The starting design was a nanobody modelled against an EthD domain-containing protein from Sphingomonadales, with its CDR3 loop lying where a target helix leads into a strand. Nothing was tested at the bench: all structures and binding effects were computed.

Target: MKVMILLKRKAGMSHADFVDHYENSHVVLAHRYLGHLFVDYRRNYPLPVLEQVGEEPNPAVADSPFDAITEIWLEDHAAWLEMQRIIADPVIGKIFMDDEEHFLDRPSLRIFPCHEVHSQAERAS

Starting nanobody: QVQLVESGGGLVQTGDSLRLSCAASGRTSSIGIMGWFRQAPGKERELVAAINWFTGSTYYADFAKGRFTISRDNAKNMLYLRMSSLKPEDTAVYYCAAGGGSKPTTNPRYYHYWGQGTQVTVSS

The predicted pose of the binder on its target:
């Protein structure tokens, strides 16, 4: 089971400072309290937006709506429910909320549990 | 971003013990799990043991339980595998691996960084 999280940086924060806080503070908290559920955990920081492949980045679209796209793989739906239970704990939830206030625009946070579909290479003959 | 270098492989006799080491360097904040895989000639790469990099919680394949011990030293960014009661069947190239999650998985696709491997040969 895959979970996608879309994140926008806190107003007035540089993208570089956003990345630094995410990788050095928030990721540490995620591993401490949730990492035992994560089959994989990836943070993707979008590069300059292209309108078409092979073109130079367009400055008019360089203001991406999100600063990070995070991917989490969980073993199953039970792991997803357990993740939610851990975050709902008043003590742990406050730890995450307080850290998020340092670097996120929290109202714009979007969390998508996903059905992941894989292409089958052997069907290419 | 993360480099892994194994050491400690070699030729040993059945019943011997051997300790493998793996040094991690680079952006080690990306590491959530570390583990050892092995690959014998003509066989698929298989998980031997894994350790949650943050909690120290361990996982062992059935063939390793009771004989192998995985451990870590976070201050030195070192991973270890102590192998005891070695058998000819343990002959393989042993790989250090690291991934971004912390849940052990036997699927190599979730381990993004790999060492070059160290040969372990167990003679009868």
């Amino acid at each position: 089971m895959k979970v996608m999280i879309l994140l926008k940086r806190k107003a007035g924060m540089s993208h570089a400072d956003f990345v630094d806080h995410y990788e050095n503070s928030h990721v540490v908290l995620a591993h401490r309290y949730l990492g035992h559920l994560f089959v994989d955990y990836r943070r993707n920081y979008p590069l300059p937006v292209l309108e078409q492949v092979g073109e130079e980045p367009n400055p008019a679209v360089a203001d991406s709506p999100f600063d990070a796209i995070t991917e989490i793989w969980l073993e199953d739906h039970a792991a997803w429910l357990e993740m939610q239970r851990i975050i709902a704990d008043p003590v742990i939830g406050k730890i995450f909320m307080d850290d998020e206030e340092h670097f996120l625009d929290r109202p714009s946070l979007r969390i998508f549990p996903c059905h992941e579909v894989h292409s089958q290479a052997e069907r290419a003959s | 971003q993360v480099q892994l270098v194994e050491s400690g492989g070699g030729l040993v006799q059945t019943g011997d013990s051997l300790r493998l080491s793996c040094a991690a360097s680079g952006r080690t904040s990306s590491i959530g799990i570390m583990g050892w895989f092995r690959q014998a000639p003509g066989k698929e790469r298989e998980l031997v043991a894994a350790i949650n990099w943050f909690t120290g919680s361990t996982y062992y394949a059935d063939f390793a339980k009771g004989r192998f011990t995985i451990s870590r030293d976070n201050a030195k960014n070192m991973l270890y595998l102590r192998m005891s009661s070695l058998k000819p069947e343990d002959t393989a190239v042993y790989y250090c691996a690291a991934g971004g999650g912390s849940k052990p998985t036997t699927n190599p696709r979730y381990y993004h960084y790999w060492g070059q491997g160290t040969q372990v040969t167990v003679s009868s």

Numbering is sequential along each chain, not by an antibody scheme. In CDR3, S102 and K103 made backbone-to-backbone hydrogen bonds with target G35 and F38, and K103 formed a salt bridge with target E75. Binder Y110 rested against target V39, D40 and W73, while binder H112 hydrogen-bonded to D40. From CDR2, F54 leaned on the target helix at V28 and H31. Each mutant was compared with the incumbent, the best design so far.

The first mutant carried G100->Y, S102->N and H112->D, and its predicted affinity was far lower. It could not be placed reliably on the target. Tyrosine may have crowded the spot where glycine had skimmed target H31, D40 and Y41, and the new aspartate may have repelled D40, the histidine's former partner.

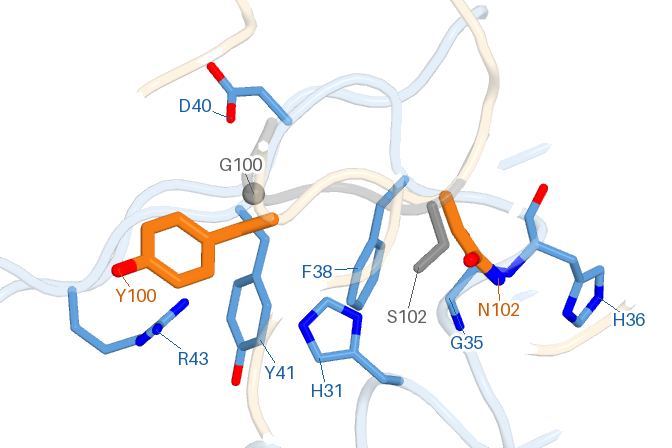
S102->N and G100->Y near target H31, G35 and D40, with old side chains gray, new ones orange and target residues blue. These views use one predicted model apiece and draw its polar contacts as dashes; some don't hold up in repeat predictions, and the text doesn't count them.

With F54->Y and Y110->F, computed binding stayed about level, and the incumbent remained. Both rings kept their target neighbours, and binder H112 gained a contact with target R42. The rings probably mattered more than the hydroxyl added to one and removed from the other.

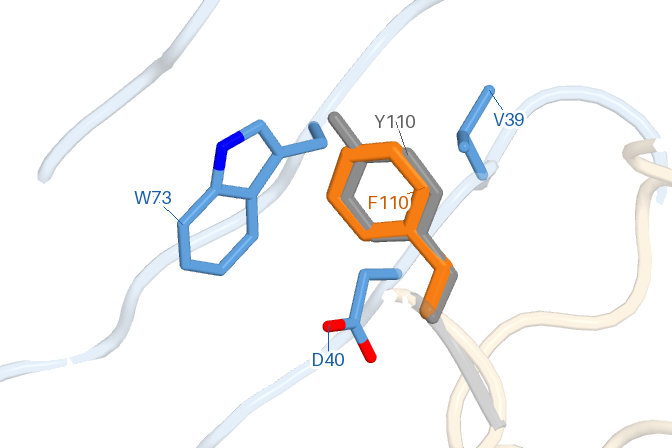
Y110->F beside target V39, D40 and W73.

The mutant with R27->P and N107->D scored above the incumbent and replaced it. Binder R27 had only grazed target E23, and neither P27 nor either residue at 107 made a steady contact. The contacts did not explain the gain.

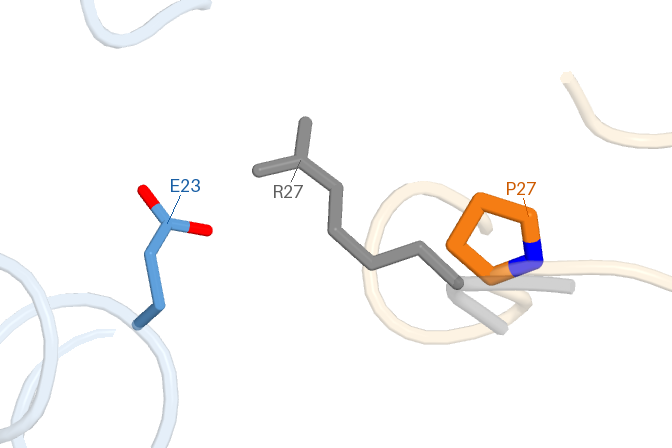
R27->P near target E23.

S102->I with K103->T was predicted to weaken binding greatly, and no dependable pose emerged. Threonine lacks the reach and charge that had let lysine pair with target E75. Two beta-branched residues might also have distorted the backbone bonded to target G35 and F38.

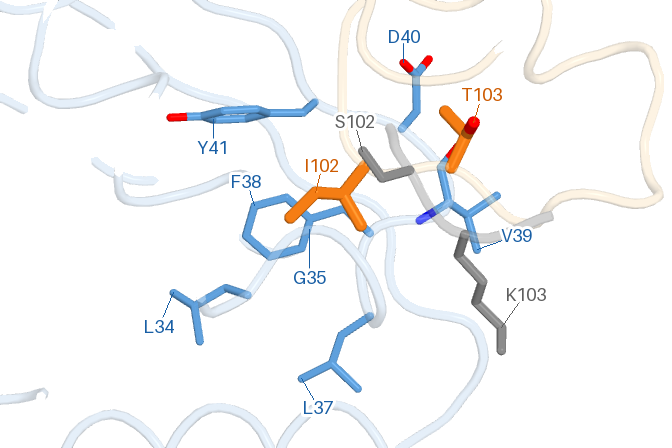
K103->T and S102->I, overlaid on the earlier pose, near target G35, F38 and V39.

For S102->V and Y110->P, predicted affinity was much lower, with the placement uncertain. Valine could not reproduce serine's side-chain hydrogen bond to target H31, while proline removed the aromatic ring covering target V39 and W73. Either replacement could have been responsible.

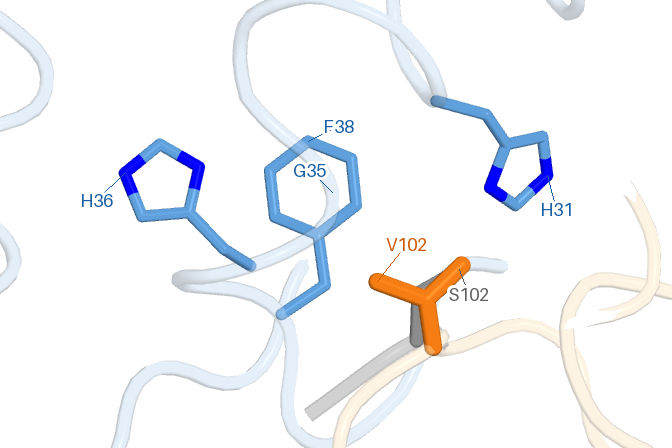
S102->V beside target H31, G35 and F38.

Next came T55->D, G100->R and Y110->F, and computed binding went down sharply. No clear binding mode remained. Binder T55 had made no steady contact and F110 had been tolerated earlier, so suspicion fell on the long arginine replacing a glycine close to the target strand.

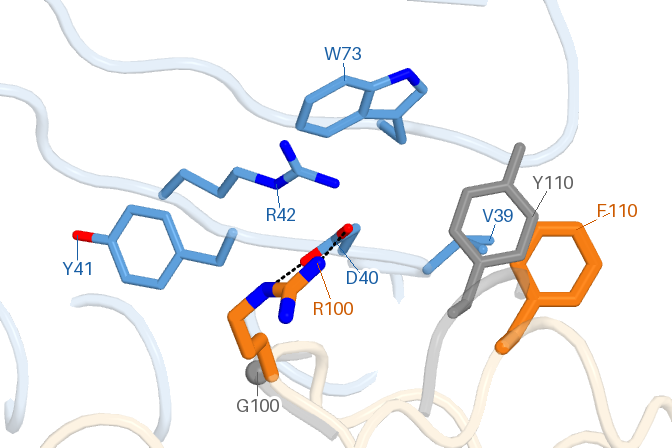
G100->R and Y110->F near target D40, Y41 and W73.

I33->V and S102->G were predicted to strengthen binding, and both were carried forward. Binder position 33 had no lasting target contact before or after. G102 kept the backbone bonds to target G35 and F38, although serine's bond to target H31 disappeared, as did binder K103's contact with target L37. The hydroxyl was thus dispensable, and glycine perhaps let the loop settle with less strain.

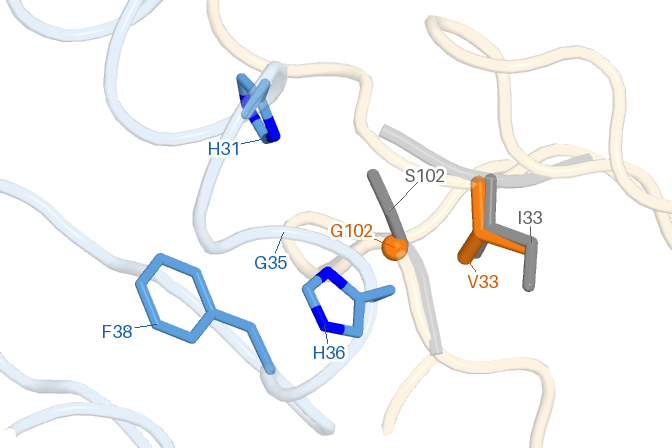
S102->G and I33->V with target H31, G35 and F38.

The mutant combining S29->W and G100->P scored far below the incumbent and had no trustworthy pose. Binder S29 had hydrogen-bonded to target E23 and, through its backbone, to target R43. Tryptophan may have been too large there, and proline may have forbidden a backbone shape open to glycine.

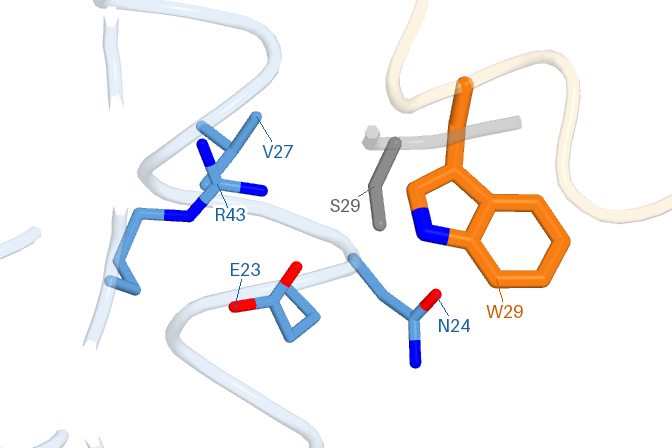
S29->W near target E23, N24 and R43.

With S29->T, F54->E and H112->S, predicted affinity was higher, making this mutant the incumbent. Binder T29 hydrogen-bonded to the backbone of target E23, touched target V28 and bonded through its own backbone to target H31. Binder E54 kept phenylalanine's contact with H31 and added a salt bridge to target R32. Binder S112 gave up histidine's bond to target D40, which gained one from the backbone of binder G100. Charge pairing and a closer loop fit both plausibly helped, but no replacement was tested alone.

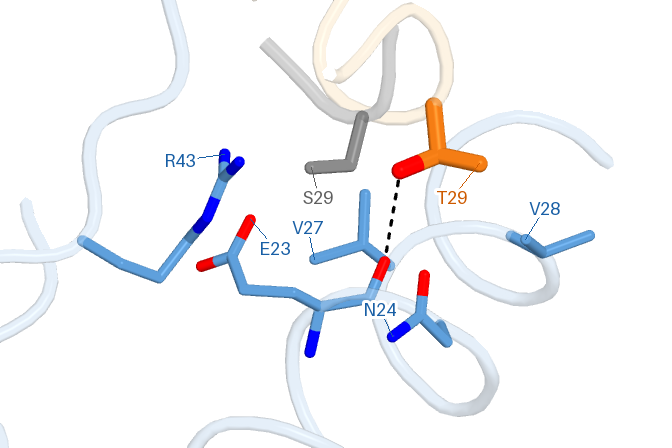
S29->T beside target E23, V27 and V28.

Computed binding went far down with E54->D and K103->R, and the pose became uncertain. Both replacements preserved charge, but aspartate is shorter than glutamate and arginine is bulkier than lysine. One or both salt bridges, to target R32 and E75, may have depended on exact geometry.

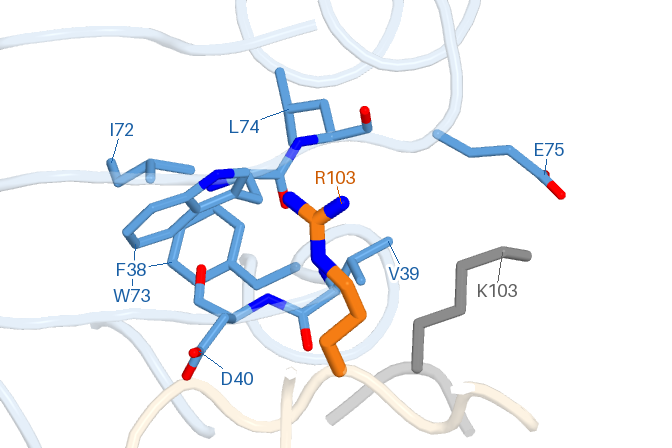
K103->R, overlaid on the earlier pose, near target V39, W73 and E75.

Pairing E54->D with G102->I gave much lower predicted affinity and no reliable placement. The shorter acid may have fallen short of target R32, or isoleucine may have obstructed the backbone pairing with target G35 and F38.

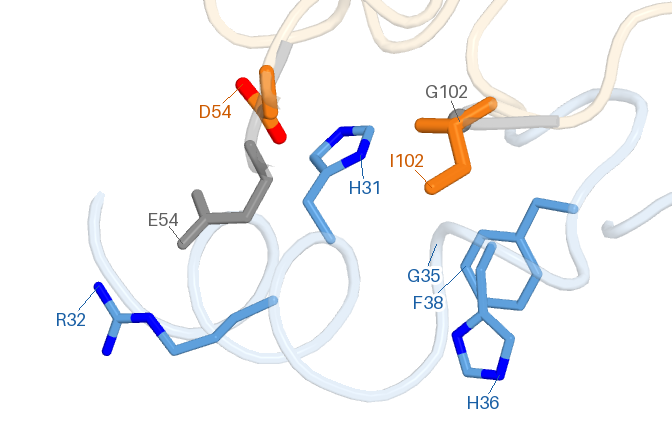
G102->I and E54->D near target R32, G35 and F38.

S30->G, Y110->G and S112->F together were predicted to weaken binding severely, leaving the complex poorly defined. The two serines had touched the target only lightly. Losing the ring over target V39 and W73 was a likely cause, though added bulk at binder position 112 could have contributed.

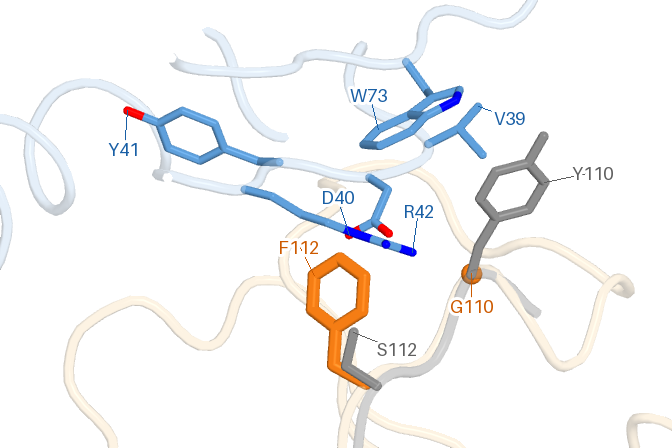
S112->F and Y110->G, overlaid on the earlier pose, near target V39, R42 and W73.

The mutant with E54->Y and S112->Y scored far below the incumbent. Binder Y112 lay against target D40 and R42 and hydrogen-bonded to both, where serine had merely brushed them. However, binder Y54 exchanged the salt bridge to target R32 for contact with target V28. The backbone bonds from binder T29 to target H31 and binder G100 to target D40 also vanished, along with binder T105's contact with target V39. These losses apparently outweighed the new contacts.

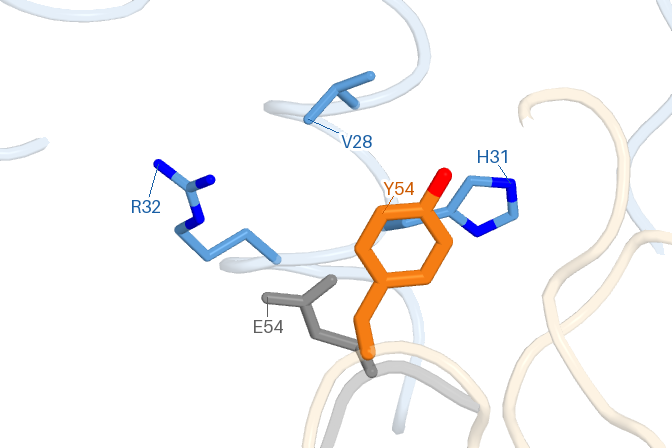
E54->Y beside target V28, H31 and R32.

After G100->V and G102->S, computed binding went down steeply, and no convincing pose was found. Serine at 102 had been compatible with the starting pose, so valine was the likelier culprit, perhaps pushing the binder's backbone away from target D40.

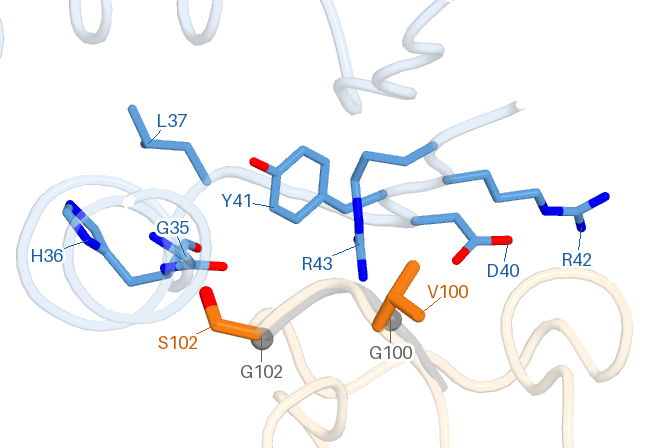
G102->S and G100->V, overlaid on the earlier pose, near target G35, D40 and Y41.

R109->Y with Y110->F left predicted affinity essentially unchanged, and neither was kept. Binder R109 had only grazed target R42, whereas Y109 bonded to it through the backbone, without evident benefit. Binder F110 preserved the contacts with target V39, D40 and W73.

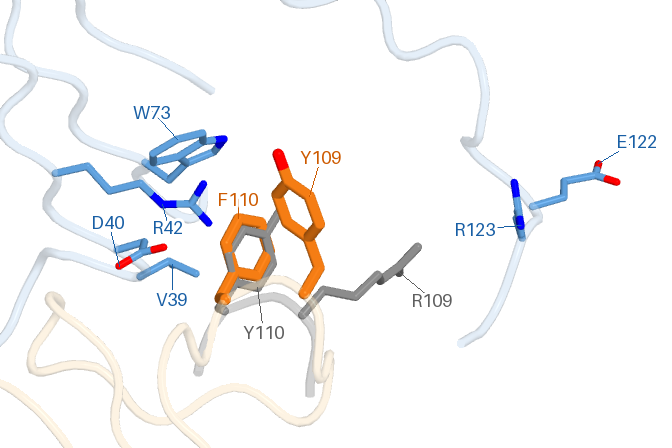
Y110->F and R109->Y near target V39, R42 and W73.

G101->S with R109->Y was predicted to weaken binding greatly, and the nanobody had no settled position. Y109 had just been tolerated, which pointed to the serine. Binder G101 had lain lightly along target G35 and F38 through Y41, where even a small side chain might not have fitted.

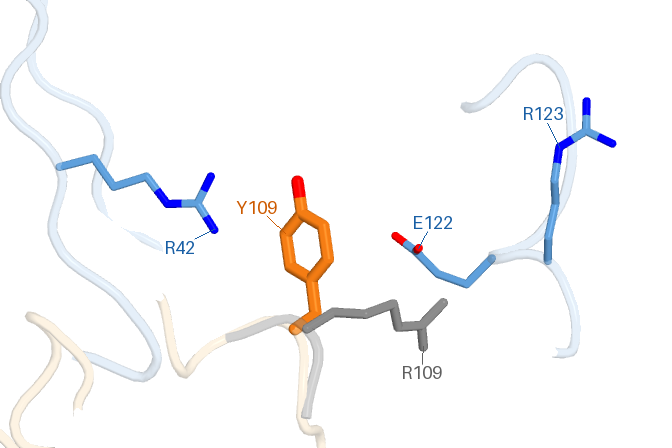
R109->Y, overlaid on the earlier pose, near target R42, E122 and R123.

The best design overall was the ninth mutant, which had accumulated R27->P, S29->T, I33->V, F54->E, S102->G, N107->D and H112->S. Its interface was modelled with confidence, and its predicted affinity was far higher than the starting design's.

Final nanobody: QVQLVESGGGLVQTGDSLRLSCAASGPTTSIGVMGWFRQAPGKERELVAAINWETGSTYYADFAKGRFTISRDNAKNMLYLRMSSLKPEDTAVYYCAAGGGGKPTTDPRYYSYWGQGTQVTVSS

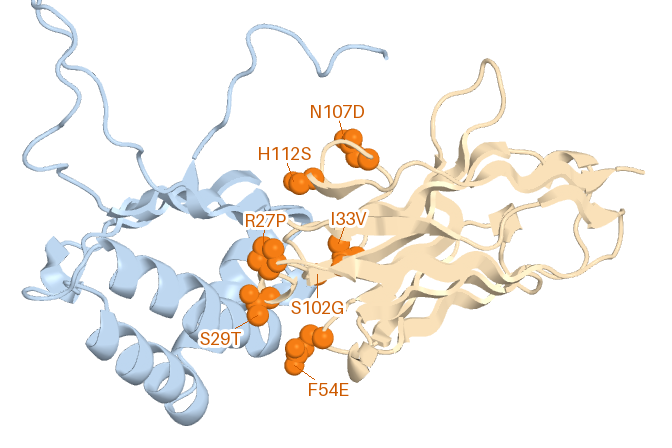
The final complex, with the target pale blue, the binder pale orange and side chains that differ from the start as orange spheres.

The predictions favored a binder whose CDR3 backbone could lie close to the target, with glycines at 100, 101 and 102 and backbone bonds from the loop to target G35, F38 and D40. Around this core they favored lysine at 103 for target E75, tyrosine or phenylalanine at 110 over target V39 and W73, and a small residue at 112. Along the helix, the preferred combination included threonine at 29 near target E23 and V28, and glutamate at 54 facing target R32. Because replacements always came in groups, the warnings remained inferences: the predictions disfavored side chains at binder positions 100 and 101, anything larger than serine at 102, loss of the aromatic ring at 110, and changes to the length or charge of the salt-bridging residues at 54 and 103.